Designing a minibinder against the acidic face of a flavodoxin

How does a small protein hold on to a surface that is rich in negative charge but also has greasy and aromatic patches? That is the problem posed by this site on a flavodoxin from Bacillales, a member of a family of small electron-transfer proteins that carry a flavin cofactor. Aspartates and glutamates are scattered across the site. Between them lie a loop of small residues with exposed backbone, a methionine, a valine, a tryptophan and a tyrosine. Positive side chains have obvious partners here, but charge alone cannot cover the carbon-rich parts, and every acidic group on the binder risks repulsion.

The target sequence is: MKSVAIVYASMSGNTEAIADIILEKLKSHPIQADLLEIVDLDSATELQEYDMVFLGLYTWGDGEYPDESLDLVEELEELNLSSKAFALFGSGDHSYPHFCGAVDMLEELIENRGGVLAAKSLKIELSPNESDEKRIEDFVNEAWNHIQKGAAVE
The starting binder, a minibinder of 92 residues, is: SNHPKPRSKKEFKLVRNLISETMQKVEKLIQTNPVSEEFKKKLRIELQSRMHGLALKYGYVTDEPLDVKKLKEDLEKVKEDLKKMIEEELKK

Both the structures and the verdicts below come from a computer model judging predicted interfaces; nothing has been measured. Each trial changes the best design so far, called the parent, and an edit is kept only if the result ranks above it.

In the starting model, two binder helices and nearby loops cover the site. On helix 1, K9 and K13 face the target's D40 and D42, F12 lies against target V39 and E68, and R16, I19, S20, M23 and Q24 run along the target's M11 and S12 region. On helix 2, K41, R44, I45, Q48, H52 and L56 pass from target S95 and L126 towards W60 and D67. Loop residues H3 and Y60 reach the target's acidic helix.

Trial 1 makes the edit I19V in the middle of the binder's helix 1, where I19 packs against the target's M11. The edit is computed to be unfavorable, and the parent stays. V19 still touches M11, but elsewhere the binder's Q48 loses its hydrogen bond to the backbone of target G61. The smaller valine probably fills the space beside M11 less well.

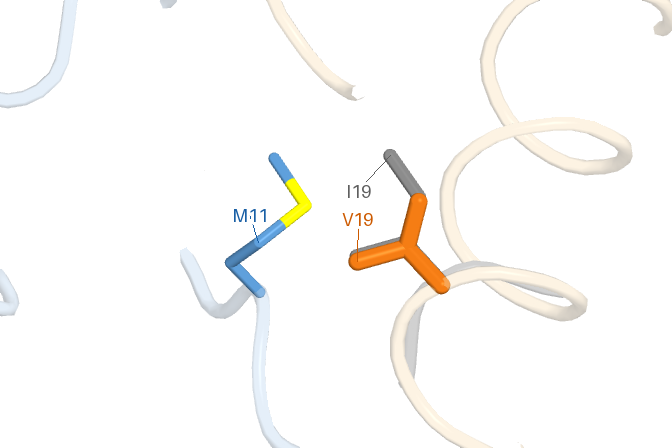
Close-up of I19V beside target residue M11, with the old side chain in gray, the new one in orange and the target in blue. The close-ups each come from a single predicted structure, whose polar contacts are dashed; only those that persist from model to model count as bonds in the text.

Trial 2 makes the edit F12K, also on helix 1. F12 packs against target V39 and the side of E68. The edit is predicted to be severely damaging, and the parent stays. The model finds no placement for the variant that it trusts, so new contacts cannot be read. A likely reason is that lysine, although it could suit E68, gives up the aromatic surface that covers V39.

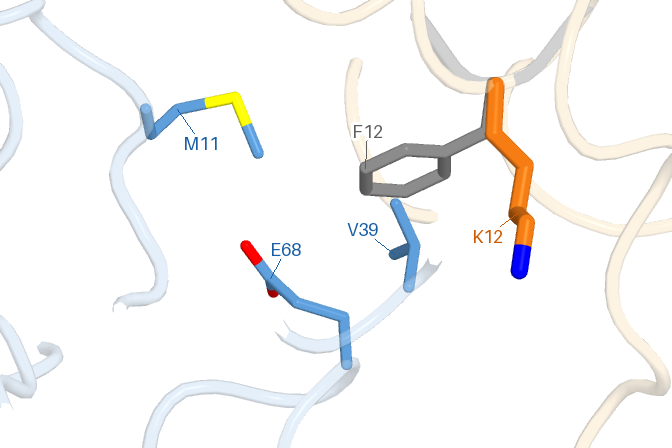
Close-up of F12K, with the variant laid onto the earlier design's pose, near target residues M11, V39 and E68.

Trial 3 makes the edit R44K on the binder's helix 2, where R44 packs against target L126. Although the positive charge is kept, the edit is computed to be strongly unfavorable, and the parent is unchanged. K44 holds no lasting contact with the target. Binder Q24 also loses its hydrogen bond to the S12 backbone, and Q48 loses both its packing on W60 and its bond to the G61 backbone. Charge alone apparently does not replace what arginine provides here.

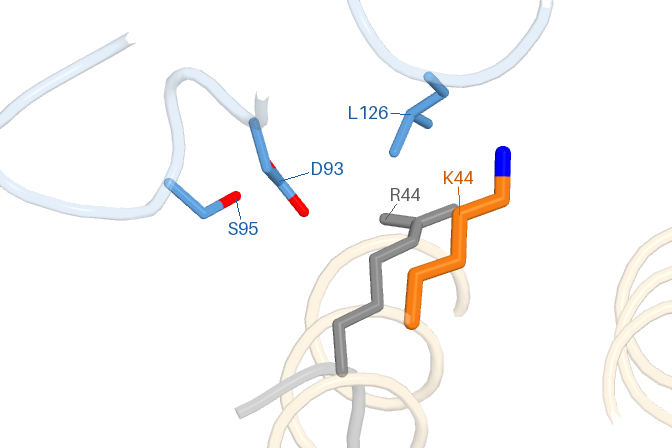
Close-up of R44K, with target residues D93, S95 and L126.

Trial 4 makes the edit K9E near the start of helix 1. K9 packs on target D40, hydrogen-bonds to its backbone and forms a salt bridge with D42. The edit is predicted to be highly damaging, and the parent stays. Again the model offers no trustworthy placement. The probable cause is repulsion, since a negative side chain now faces two aspartates.

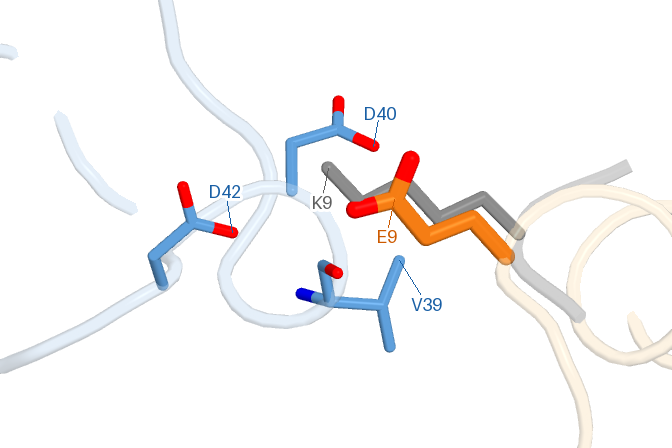
Close-up of K9E, with target residues V39, D40 and D42.

Trial 5 makes the edit M23F further along helix 1, where M23 packs on target S12. The edit is predicted to be tolerated, with about the same ranking, so it is not carried forward. F23 keeps the S12 contact, while Q48 loses its bond to the G61 backbone. One large nonpolar side chain seems able to stand in for another here. That same Q48 bond also disappears in trials 1 and 3, which rank differently, so its loss alone does not predict an outcome.

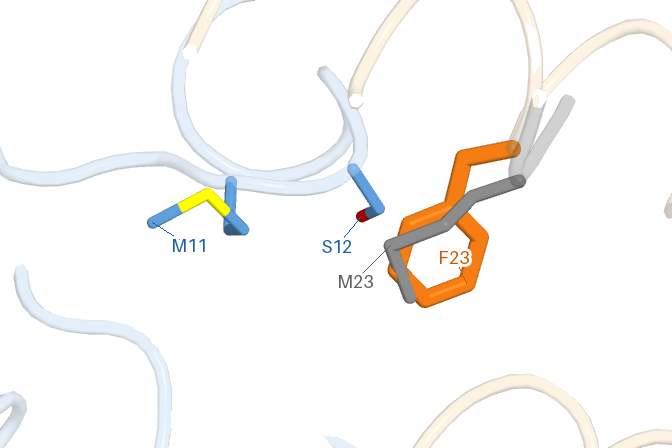
Close-up of M23F, with target residues M11 and S12.

Trial 6 makes the edit H52R on helix 2. H52 packs on target W60 and hydrogen-bonds to W60 and D67. The edit is computed to be favorable, and H52R is carried into the new parent. R52 still packs on W60, and it now forms salt bridges with target E64 and D67. The likely gain is a longer, positively charged side chain that can serve two acidic residues while keeping its aromatic neighbor.

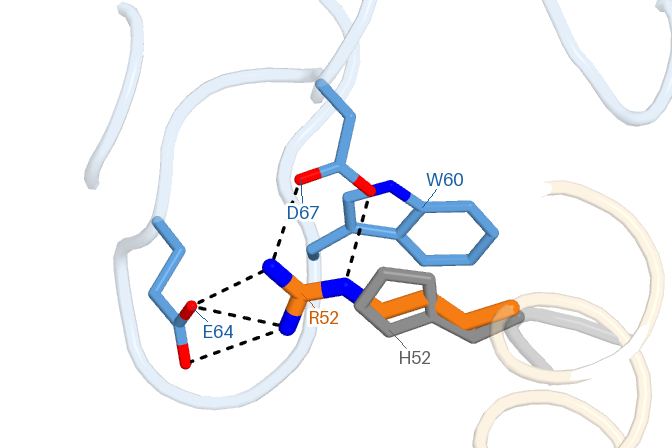
Close-up of H52R, with target residues W60, E64 and D67.

Trial 7 makes the edit K13H on helix 1. In the current parent, K13 packs on target V39 and forms salt bridges with E37 and D40. The edit is predicted to be tolerated, ranking level with the parent, which stays. H13 packs on E37 and V39 and hydrogen-bonds to D40, and binder R16 gains a hydrogen bond to the S10 backbone. Histidine probably keeps enough of lysine's polar and packing roles to break even.

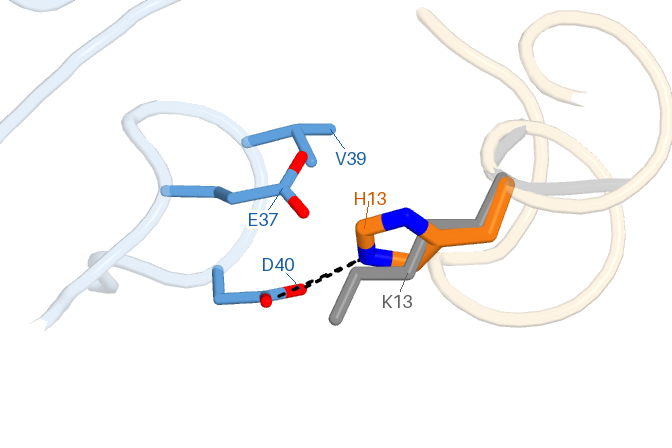
Close-up of K13H, with target residues E37, V39 and D40.

Trial 8 makes the edit L56V towards the end of helix 2, where L56 packs against target D67. The edit is predicted to be severely damaging, and the parent stays. V56 has only a faint contact with D67. The shorter side chain probably fails to reach its neighbor properly, though the size of the drop is more than this one contact readily explains.

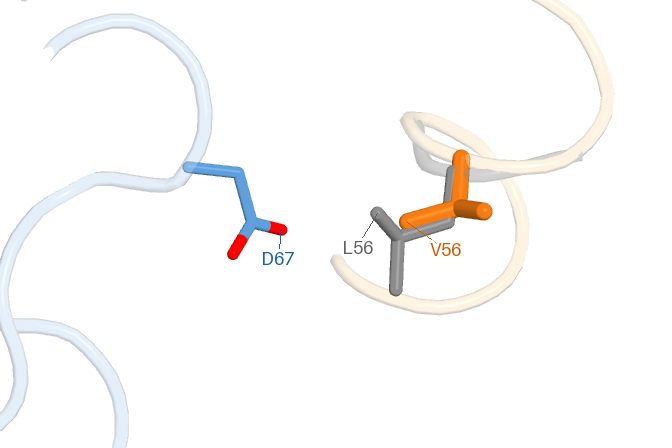
Close-up of L56V, with target residue D67.

Trial 9 makes the edit S20R on helix 1. S20 packs on target S12 and hydrogen-bonds to the backbones of M11 and S12. The edit is predicted to be advantageous, and the new parent carries both H52R and S20R. R20 packs on M11, S12 and G13, hydrogen-bonds to the backbones of S10 and M11, and forms a salt bridge with target E16. One contact is lost, between binder A55 and M11. The benefit plausibly comes from added reach and a positive charge that finds an acidic partner.

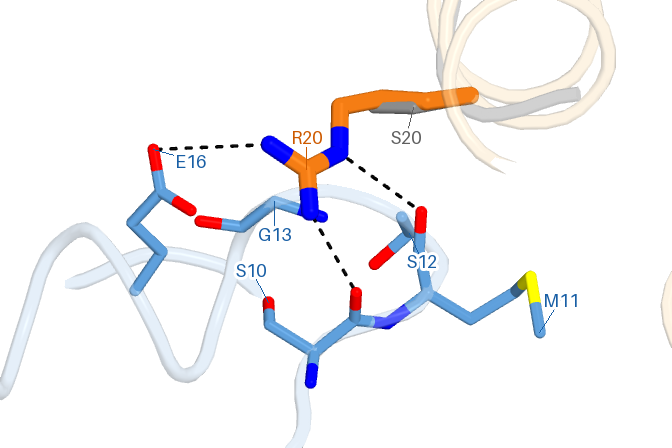
Close-up of S20R, with target residues S10, M11, S12, G13 and E16.

Trial 10 makes the edit Y60K in a binder loop. Y60 packs on target D67 and hydrogen-bonds to the backbone of E68. The edit is computed to be strongly unfavorable, and the parent stays. K60 settles on no target residue, and the neighboring L56 loses its packing on D67. Even beside two acidic residues, a flexible positive chain does not seem to replace the tyrosine ring.

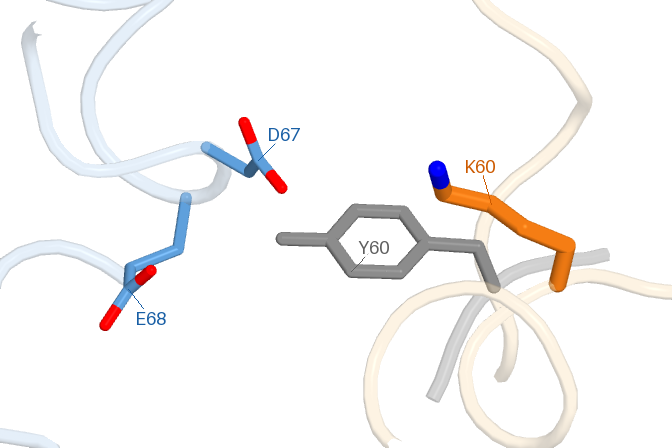
Close-up of Y60K, with target residues D67 and E68.

Trial 11 makes the edit L56K, returning to the helix 2 position that packs on target D67. The edit is predicted to be damaging, and the parent is kept. K56 does form a salt bridge with D67, and R16 gains a hydrogen bond to the S10 backbone, but binder S1 loses its bond to target E74. The new charge pair apparently does not repay the loss of leucine's nonpolar surface.

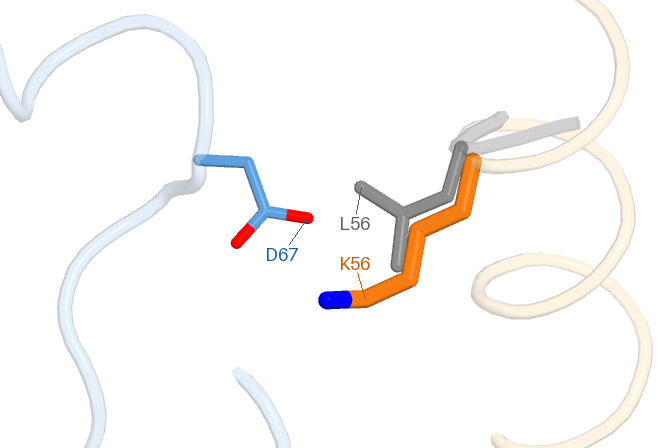
Close-up of L56K, with target residue D67.

Trial 12 makes the edit R52M on helix 2, where the parent's R52 packs on target W60 and pairs with E64 and D67. The edit is predicted to be highly damaging, and R52 stays. M52 packs on target M11, Y58 and W60, and the whole binder shifts. Some contacts appear, including K41 with E125, while others go, including H3 with D71 and K9 with D40. Methionine can cover the aromatic ring but cannot answer the acidic pair, which is the likeliest cause.

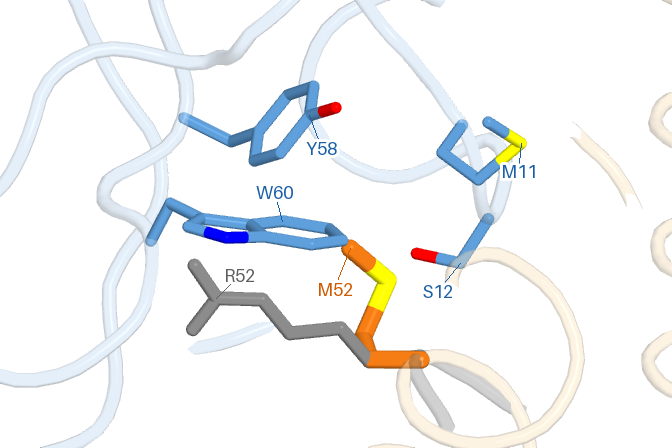
Close-up of R52M, with the old binder laid onto the new pose, near target residues M11, S12, Y58 and W60.

Trial 13 makes the edit I45V on helix 2, where I45 packs on target S95 and Y96. The edit is predicted to be tolerated, neither gaining nor losing rank, so the parent stays. V45 keeps Y96 but drops S95, and S1 loses its bond to E74. Keeping a nonpolar side chain against the tyrosine may be what matters most here.

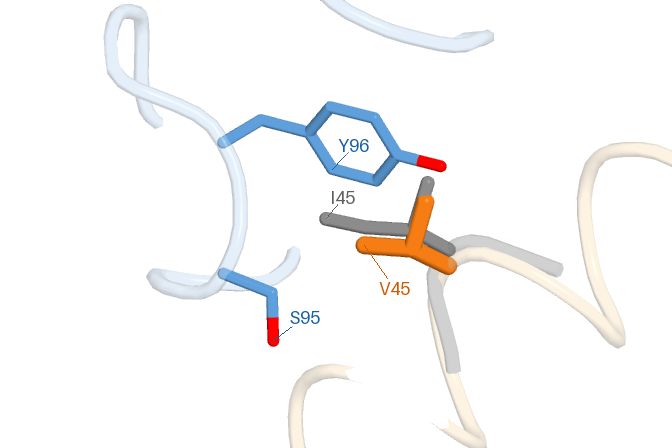
Close-up of I45V, with target residues S95 and Y96.

Trial 14 makes the edit Y60E at the loop position that touches target D67 and the E68 backbone. The edit is computed to be strongly unfavorable, and the parent stays. E60 keeps no steady hold on the target, and L56 again loses D67, despite small gains by K9 at V39 and R16 at the S10 backbone. Lysine fares badly here too, so the missing aromatic ring is a better suspect than charge alone.

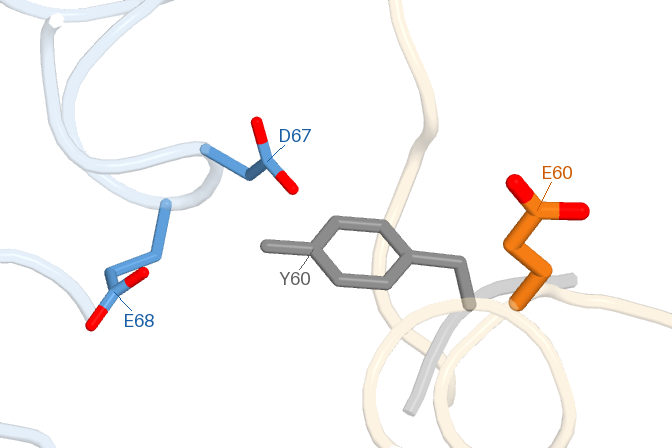
Close-up of Y60E, with target residues D67 and E68.

Trial 15 makes the edit Q24T on helix 1, where Q24 hydrogen-bonds to the backbone of target S12. The edit is predicted to be damaging, and Q24 is retained. T24 makes no stable contact, and R20 loses its packing on M11, although R16 gains a bond to the S10 backbone. Threonine is polar too, but it is probably too short to do glutamine's job.

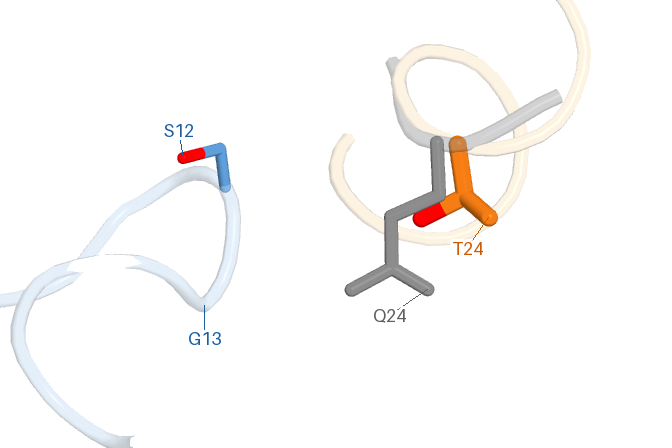
Close-up of Q24T, with target residues S12 and G13.

Trial 16 makes the edit K13S, at the helix 1 position where K13 packs on target V39 and pairs with D40. The edit is computed to be unfavorable, and the parent stands. S13 has no firm target contact; R20 loses its packing on M11, while A55 gains one there. Serine is small and uncharged, whereas histidine, tolerated at this position, still reaches V39 and D40.

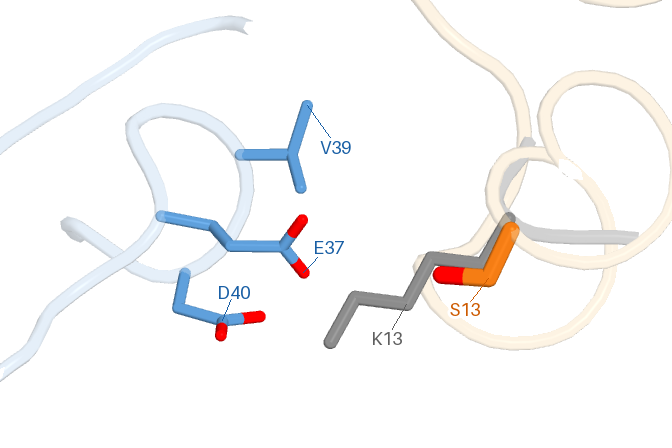
Close-up of K13S, with target residues E37, V39 and D40.

Here the trials end. The best design is the starting binder with H52R and S20R, and it is predicted to be far better than the start. Its sequence is: SNHPKPRSKKEFKLVRNLIRETMQKVEKLIQTNPVSEEFKKKLRIELQSRMRGLALKYGYVTDEPLDVKKLKEDLEKVKEDLKKMIEEELKK

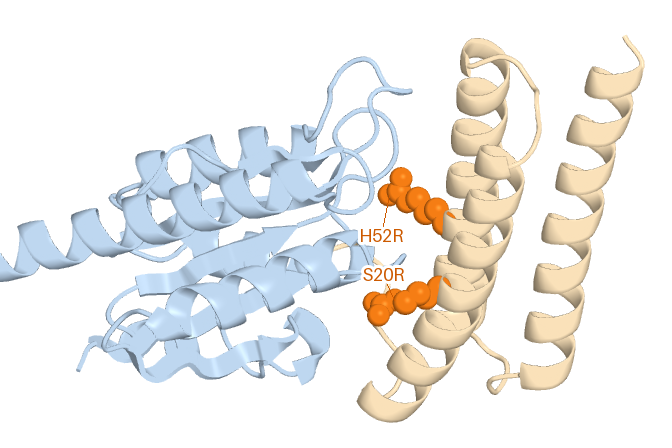
The whole final complex, with the target in pale blue, the binder in pale orange and the side chains that differ from the start as orange spheres.

What does this target want from a binder? The predictions favor positive side chains where they meet acidic residues and also have something to pack on or bond to. Arginine at 52 covers W60 and pairs with E64 and D67; arginine at 20 joins the S10 to G13 loop to E16. Lysine suits position 9, facing D40 and D42, where glutamate fares very poorly. Position 13 accepts lysine or histidine, but not serine.

They equally favor keeping certain nonpolar and aromatic side chains. F12 covers V39, L56 lies on D67, and Y60 holds the D67 and E68 edge; lysine is a poor substitute at all three, despite the acidic surroundings. Size matters unevenly: valine costs rank at 19 and much more at 56, yet is tolerated at 45, while 23 accepts methionine or phenylalanine. Q24 appears to need its length to reach the S12 backbone. R44 is less clear: lysine does badly there, but the contact with L126 is not among those seen in the final model.

The things to avoid, then, are acidic side chains facing the aspartates, short side chains where reach is needed, and the assumption that any positive charge will do on an acidic surface. These are lessons about predicted binding, and only experiment can say whether the design binds.